Client: A phenylalanine in one of the target's loops sits against the binder's CDR1 and CDR2. What are we looking at?

Consultant: A cyanobacterial universal stress protein with a nanobody. All structures and outcomes here come from computation, not from experiment.

Client: The target is: MTWLKKKSVLIPIDFSEASYQAIAPAKEYVEELSSLKLIHVLAPLHPADPAAIWGTLSDDERKQKVQEFLTQKLSEMGYEGAQIEVAIGDPANKIIDYSQTVEADLIVMSSHDRKEISRLLLGSVAERVVRLAHCPVLILK

The starting nanobody is: QVQLVESGGGLVQVGGSLRLSCVVSGSDFGDGLIGWYRQAPGKRREMVADILGKDLPFYAGSVKGRFTISRDNAKKTSYLQMNNVKPEDTGVYYCRLEGFFPYWGQGTQVTVSS

Backbone model:
């Protein structure tokens, strides 16, 4: 069915098994693996210092190493060809920014660990992504 | 629920060694990016070391060569081996597990005395 097929599907990854398991359902929406876009958002090295000026591993080096890890991981899982982005910052904001950059027409993500964040506090990344996204969001349980 | 419990902190002499442990419960642990952060009084929390998968570590420049991060997935545990400690290493050490929201432990105090 052509109306169900997507041209750009974004899949946030947090290295949990549940997040990796979101790739298989997302693949059902695309005709090519290159239409799958994965993103991981790293925490900043130091909130008051935006760079590796202090002699730590630079943000670019961290992003590159993580991108190499995910590239290898996806190849082992049979998803060679999916695109990979690593960003640094707030997870929900970076996911939304990247969804706009790749013109995502679907975001697929696990609602990981709702038991931990269902209390009072709150807003999970999934909840914020659902609120802010400009395209449909599929939340996997 | 995901819970991280640090242990192994305490008083250590300059040049000495200490090993911190972080046990994770309530998570699949998987390839999870797990690491150690520290906060000295009056300073912001800073990254010390992270490890991704079984053997891809990252270190802050101030600890590289002195500290070693490792993980044991069967025990859902991360370790931070602190060697040749300096007064600057004093602070509260927190374990952090990467998720869509980061999970933090309660912290363990490390005090380096001369």
């Amino acid at each position: 069915m052509t109306w169900l097929k997507k041209k750009s599907v974004l899949i946030p990854i947090d290295f949990s098994e549940a997040s990796y398991q979101a790739i298989a359902p997302a693949k059902e929406y695309v005709e090519e693996l290159s239409s799958l876009k994965l993103i991981h958002v790293l925490a900043p090295l130091h909130p008051a210092d935006p760079a590796a000026i202090w002699g730590t591993l630079s943000d670019d080096e961290r992003k590159q190493k993580v991108q190499e890890f995910l590239t290898q991981k996806l190849s082992e899982m049979g998803y060679e060809g999916a695109q990979i982005e690593v960003a640094i910052g707030d997870p929900a904001n970076k996911i939304i920014d990247y969804s706009q950059t790749v013109e995502a027409d679907l975001i697929v993500m696990s609602s990981h660990d709702r038991k931990e964040i269902s209390r009072l506090l709150l807003g999970s990344v999934a909840e914020r992504v659902v609120r802010l996204a400009h395209c449909p969001v599929l939340i996997l349980k | 629920q995901v819970q991280l419990v640090e242990s192994g902190g305490g008083l250590v002499q300059v040049g000495g060694s200490l090993r911190l442990s972080c046990v994770v419960s309530g998570s699949d642990f998987g390839d999870g990016l797990i690491g150690w952060y520290r906060q000295a009084p009056g300073k912001r929390r800073e990254m010390v070391a992270d490890i991704l998968g079984k053997d891809l570590p990252f270190y802050a420049g101030s600890v590289k060569g002195r500290f070693t991060i490792s993980r044991d997935n069967a025990k859902k545990t991360s370790y931070l081996q602190m060697n040749n400690v300096k007064p600057e290493d004093t602070g509260v050490y927190y374990c952090r597990l990467e998720g869509f929201f980061p999970y933090w432990g309660q912290g363990t105090q490390v005090t380096v005395s001369s």

Consultant: That phenylalanine is target F15. Numbering runs sequentially along each chain, with no antibody scheme. Every substitution is on the binder, and each variant is compared with the incumbent, the best design so far.

Client: In CDR1, D28 touches target S16 and hydrogen-bonds to the E17 backbone, while L33 rests on F15. Would D28E with L33A disrupt binding?

Consultant: Yes, severely, by prediction, and no reliable pose emerges. The longer acid may misplace the hydrogen bond, or alanine may leave F15 uncovered.

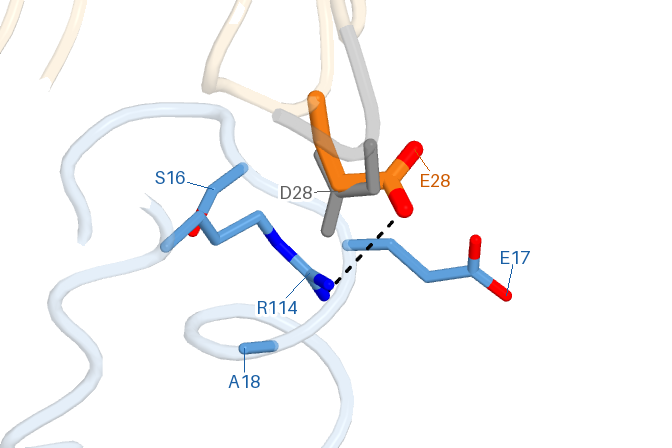
D28E near target S16, E17 and A18, with the old side chain gray, the new one orange and target residues blue. In every panel, a dashed line is a polar contact in that particular model; the discussion ignores those that don't recur across predictions.

Client: L52 in CDR2 meets target F15, V66 and F69; F101 in CDR3 meets G123, S124 and V125. Does L52F with F101L favour binding or disfavour it?

Consultant: Neither, the model suggests. The pose shifts, F52 trades target F15 for K65, and L101 moves to P91. Both stay hydrophobic, which may explain the tolerance.

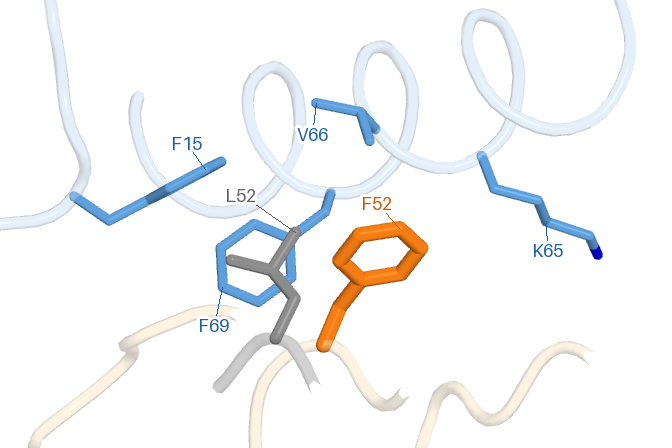
L52F beside target F15, K65, V66 and F69.

Client: D31 in CDR1 touches target F69 and forms a salt bridge with K73. Tell me whether D31T with F101R improves affinity.

Consultant: No, predicted affinity drops, and the pose is uncertain. Threonine cannot keep the salt bridge, and arginine brings charge near target V125; either could be responsible.

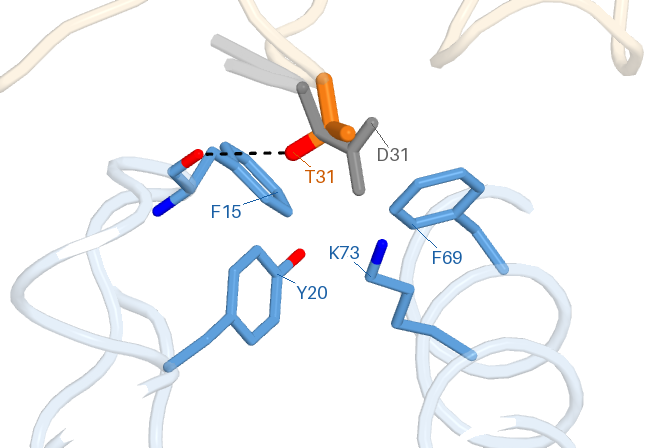
D31T with target F15, Y20, F69 and K73.

Client: G32 in CDR1 grazes target F15, and F100 in CDR3 lies against P12, D14, M109, H112 and V125. Would G32L with F100A disrupt binding?

Consultant: Yes, binding is predicted to suffer, with no dependable pose. Alanine probably leaves a gap, though leucine might also crowd target F15.

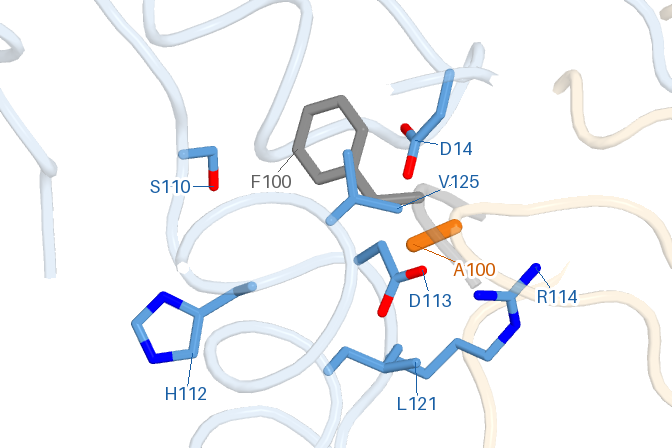
F100A near target D14, H112 and V125.

Client: Does L52Q alone, replacing the leucine on target F15, V66 and F69, favour binding?

Consultant: The model disfavours it and finds no convincing pose. A polar amide presumably suits that hydrophobic patch poorly.

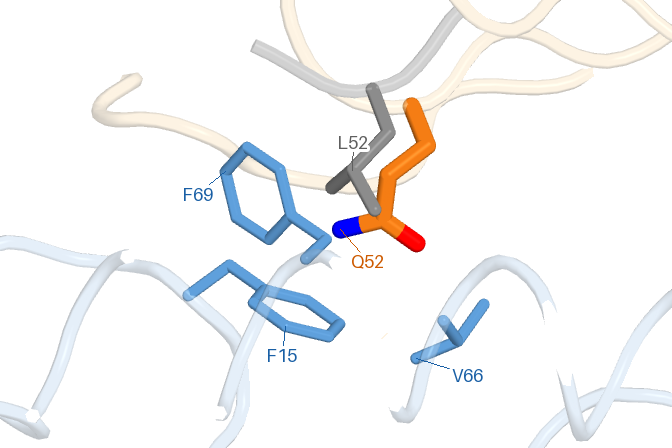
L52Q facing target F15, V66 and F69.

Client: D50 in CDR2 only brushes target R62. Does affinity improve with D50Y plus F100L, which replaces the ring by target P12 and V125?

Consultant: No, computed affinity falls, and the placement is unreliable. This pair alone cannot show which substitution is responsible.

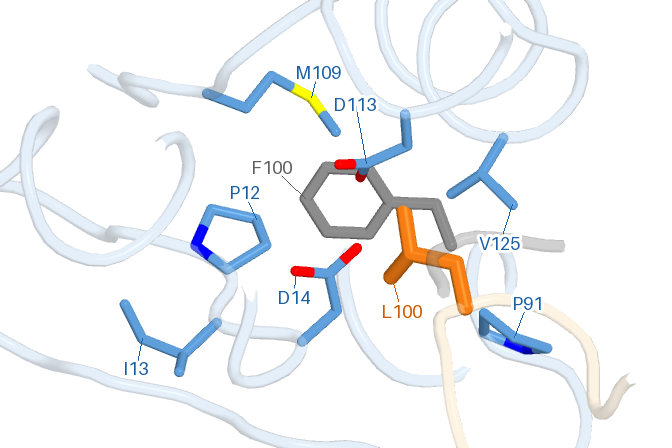
F100L among target P12, D14, M109 and V125.

Client: Would F100L by itself disrupt binding?

Consultant: No, modelled binding looks undisturbed. Leucine touches fewer residues but keeps target P12 and D14, adding a backbone hydrogen bond to D14. That implicates D50Y in the previous variant, perhaps through its bulk. The starting design remains the incumbent.

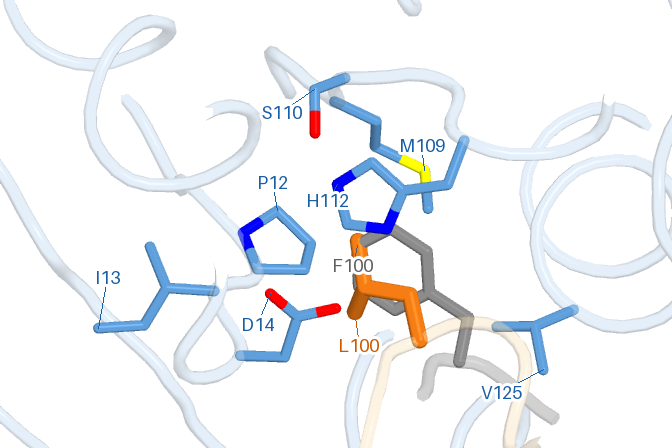
F100L with target P12, D14, H112 and V125.

Client: L33 rests on target F15, while Y59 in CDR2 has no lasting contact. Does L33W with Y59T favour binding or disfavour it?

Consultant: It favours it in the prediction, and this becomes the incumbent. The pose shifts, W33 reaches target L42, R62, K65 and V66, and binder D31 gains a hydrogen bond to target Y20. T59 makes no steady contact, so the broad indole is the likelier cause, though it is not isolated.

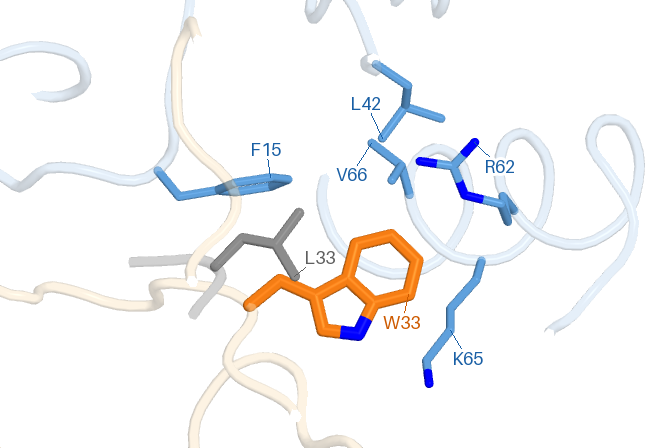
L33W amid target F15, L42, R62, K65 and V66.

Client: F100 now contacts target P12, D14, P91, H112 and V125. Does F100M improve affinity?

Consultant: No, expected affinity drops. Methionine keeps target P12, D14 and V125, but the pose shifts, binder W33 loses target K65, and binder D28 nears the like-charged target E17. A flexible chain may anchor the loop less firmly.

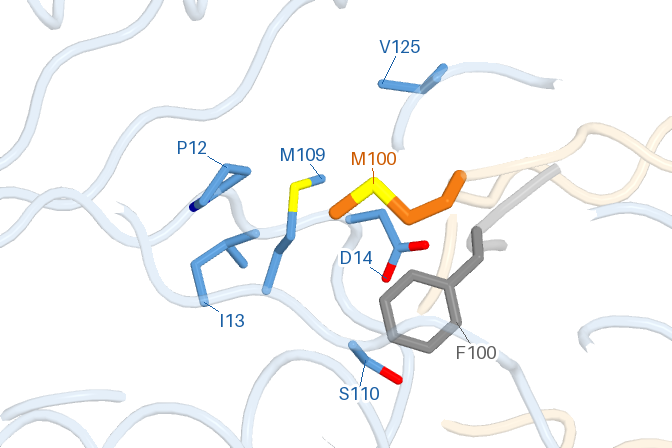
F100M by target P12, D14, M109 and V125, with the old binder laid onto the new pose.

Client: L52 now touches target F15, K65 and F69, and nearby L56 touches F69. Would L52Q with L56P disrupt binding?

Consultant: Yes, heavily, in the model, leaving no trustworthy pose. Glutamine was already unfavourable alone, and proline may also distort CDR2.

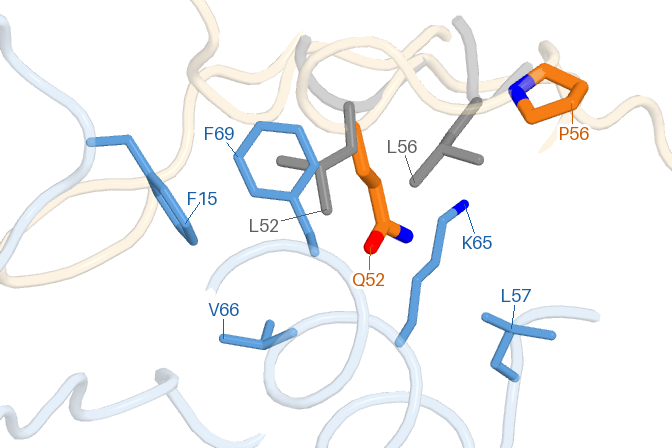
L52Q and L56P near target F15, K65 and F69, with the variant laid onto the earlier pose.

Client: In CDR2, G53 skims target F69 and F58 leans on L57. Does G53P with F58L favour binding?

Consultant: It is predicted to disfavour it, and the pose is unresolved. Proline may forbid a backbone shape that glycine allows, but the substitutions are not separated.

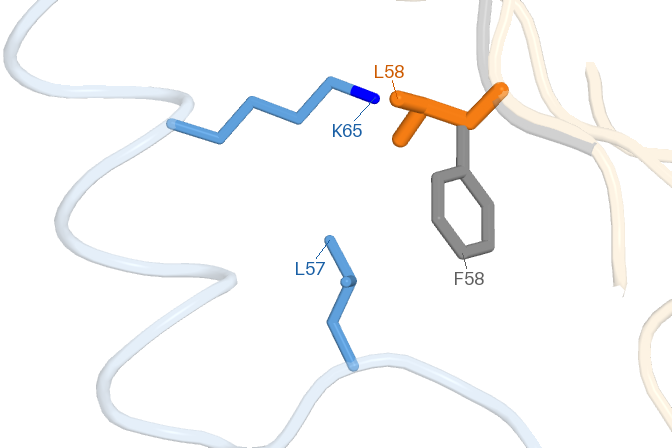
F58L near target L57 and K65, with the variant laid onto the earlier pose.

Client: Tell me whether G32Y with L52A, both at positions bordering target F15, improves affinity.

Consultant: No, predicted affinity drops sharply, without a credible pose. Tyrosine may not fit, and alanine probably uncovers the hydrophobic patch.

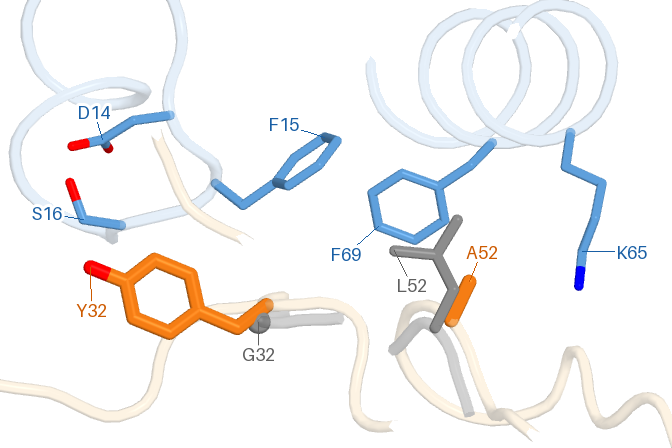
G32Y and L52A around target F15, K65 and F69.

Client: Would L52K, at the leucine against target F15, K65 and F69, disrupt binding?

Consultant: Yes, the computed loss is large, and no pose is well supported. Lysine would put a charge against aromatic rings and beside target K65, which likely repels it.

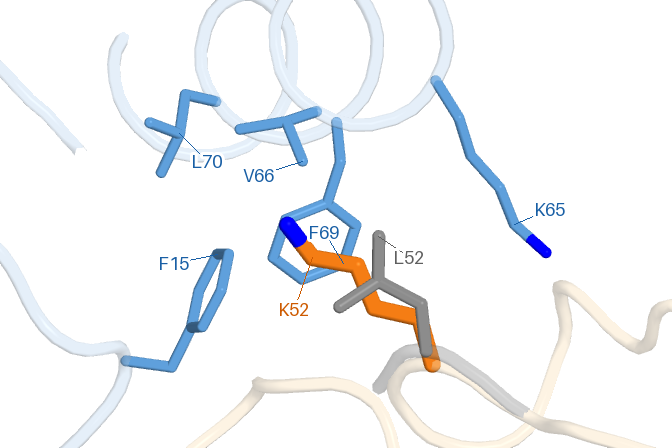
L52K by target F15, K65, V66 and F69, with the variant laid onto the earlier pose.

Client: Does F58G, removing the ring on target L57, favour binding or disfavour it?

Consultant: Neither, going by the prediction. Glycine makes no steady contact, and binder M47 loses a backbone hydrogen bond to target W54. The ring seems dispensable in this pose, which casts suspicion on G53P earlier. The incumbent stays.

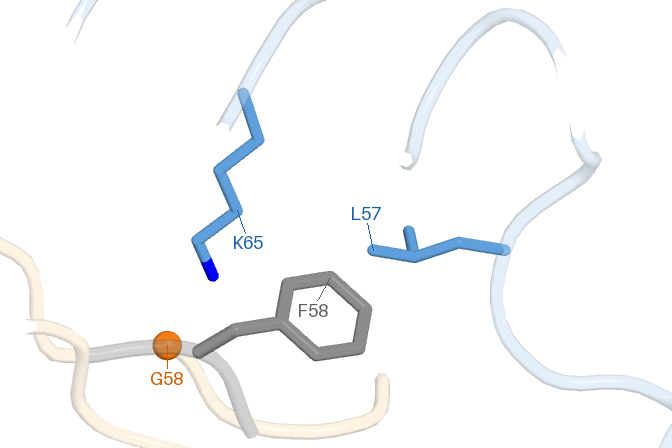
F58G near target L57 and K65.

Client: T59 has no lasting contact, and G99 in CDR3 just grazes target D14, H40 and V41. Does T59Y with G99L improve affinity?

Consultant: Yes, predicted affinity improves, giving a new incumbent with the original Y59 restored. In a shifted pose, L99 meets target D14, S16 and H112, plausibly filling empty space. Binder Y59 and G32 form backbone hydrogen bonds with target G55 and F15 respectively, and W33 bonds to target H40, although binder D28 loses its bonds. Neither substitution can take sole credit.

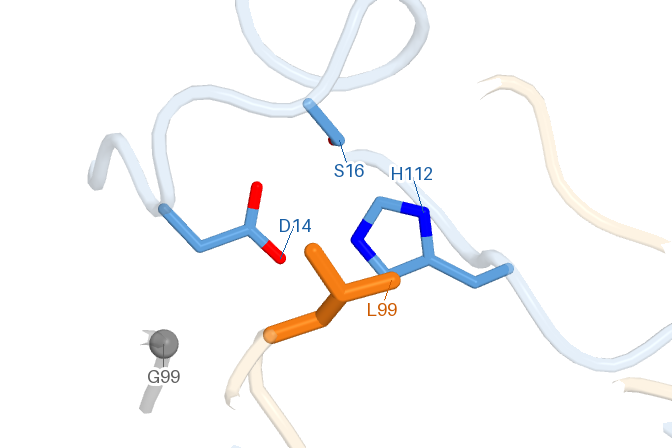
G99L against target D14, S16 and H112.

Client: G32 now has that backbone bond to target F15. Would G32A disrupt binding?

Consultant: No, it enhances modelled binding and is carried forward. The bond persists, and binder D28 regains target S16 and the backbones of E17 and A18. A methyl group may steady CDR1 without crowding it.

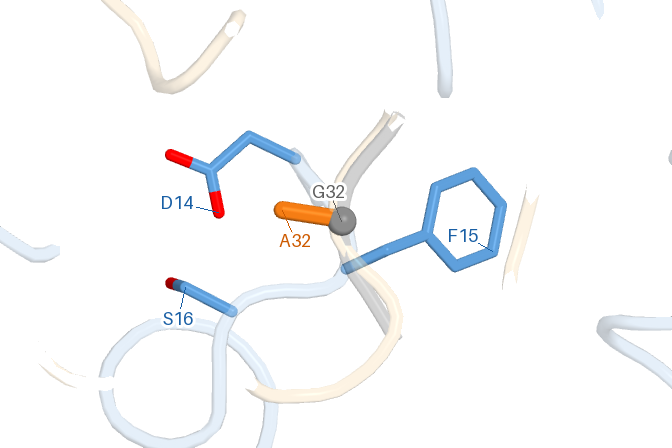
G32A beside target D14, F15 and S16.

Client: With D28 holding those backbones and L52 on target F15, V66 and F69, does D28K with L52V favour binding?

Consultant: The prediction strongly disfavours it, and the pose is different. K28 touches target S16 and E116 without the hydrogen bonds, while V52 touches K65 and F69, losing F15 and V66. Lysine cannot accept bonds from backbone amides and valine has less reach, so both may contribute.

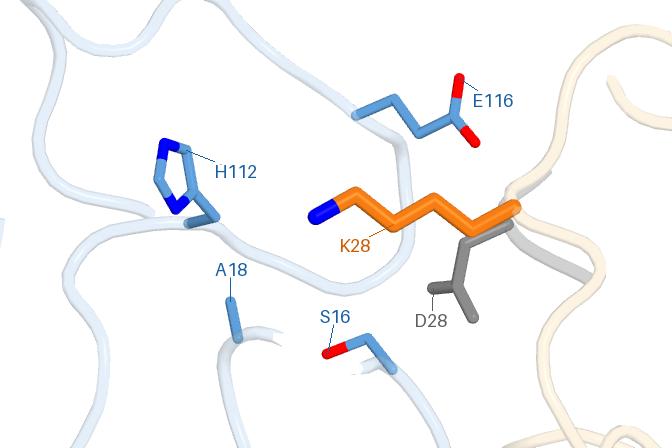
D28K near target S16, A18 and E116, with the old binder laid onto the new pose.

Client: L56 touches target K65 and F69, and F58 touches W54, L57 and R62. Does L56F with F58Y improve affinity?

Consultant: No, computed affinity falls steeply. F56 keeps only target F69, and Y58 lies on L57 and K65. The pose shifts, breaking binder A32's bond to target F15 and binder L99's contact with target H112. Added bulk in CDR2 may displace the other loops.

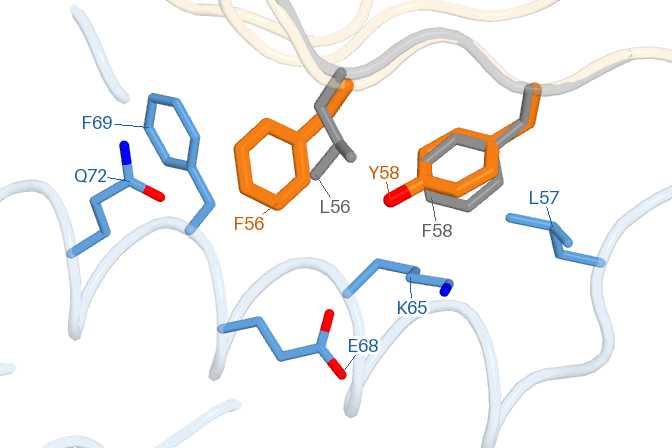
L56F and F58Y near target L57, K65 and F69, with the old binder laid onto the new pose.

Client: Which design comes out best?

Consultant: The one carrying G32A, L33W and G99L. It is predicted to bind far better than the start, with a confidently modelled interface.

Its sequence is: QVQLVESGGGLVQVGGSLRLSCVVSGSDFGDAWIGWYRQAPGKRREMVADILGKDLPFYAGSVKGRFTISRDNAKKTSYLQMNNVKPEDTGVYYCRLELFFPYWGQGTQVTVSS

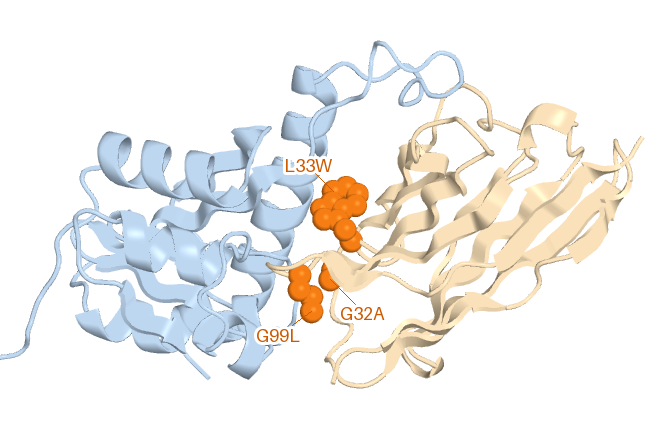
The final complex, with the target pale blue, the binder pale orange and side chains differing from the start as orange spheres.

Client: What does this target want from a binder?

Consultant: The predictions favour a hydrophobic centre with polar anchors. That means leucine at binder position 52, or possibly phenylalanine, against target F15, V66 and F69, and tryptophan at 33 by target L42 and H40. They favour alanine at 32, leucine at 99 by target H112, and phenylalanine at 100 by target P12 and V125, where leucine was tolerated in the starting design. The best design keeps binder D28 for the target's E17 and A18 backbones, and D31 for its Y20 and K73, though neither was changed alone.

They disfavour polar or charged side chains at binder 52 and methionine at 100. On the weaker evidence of paired substitutions, they also argue against large residues at 32 or 50, proline in CDR2, and added bulk at 56 and 58 together.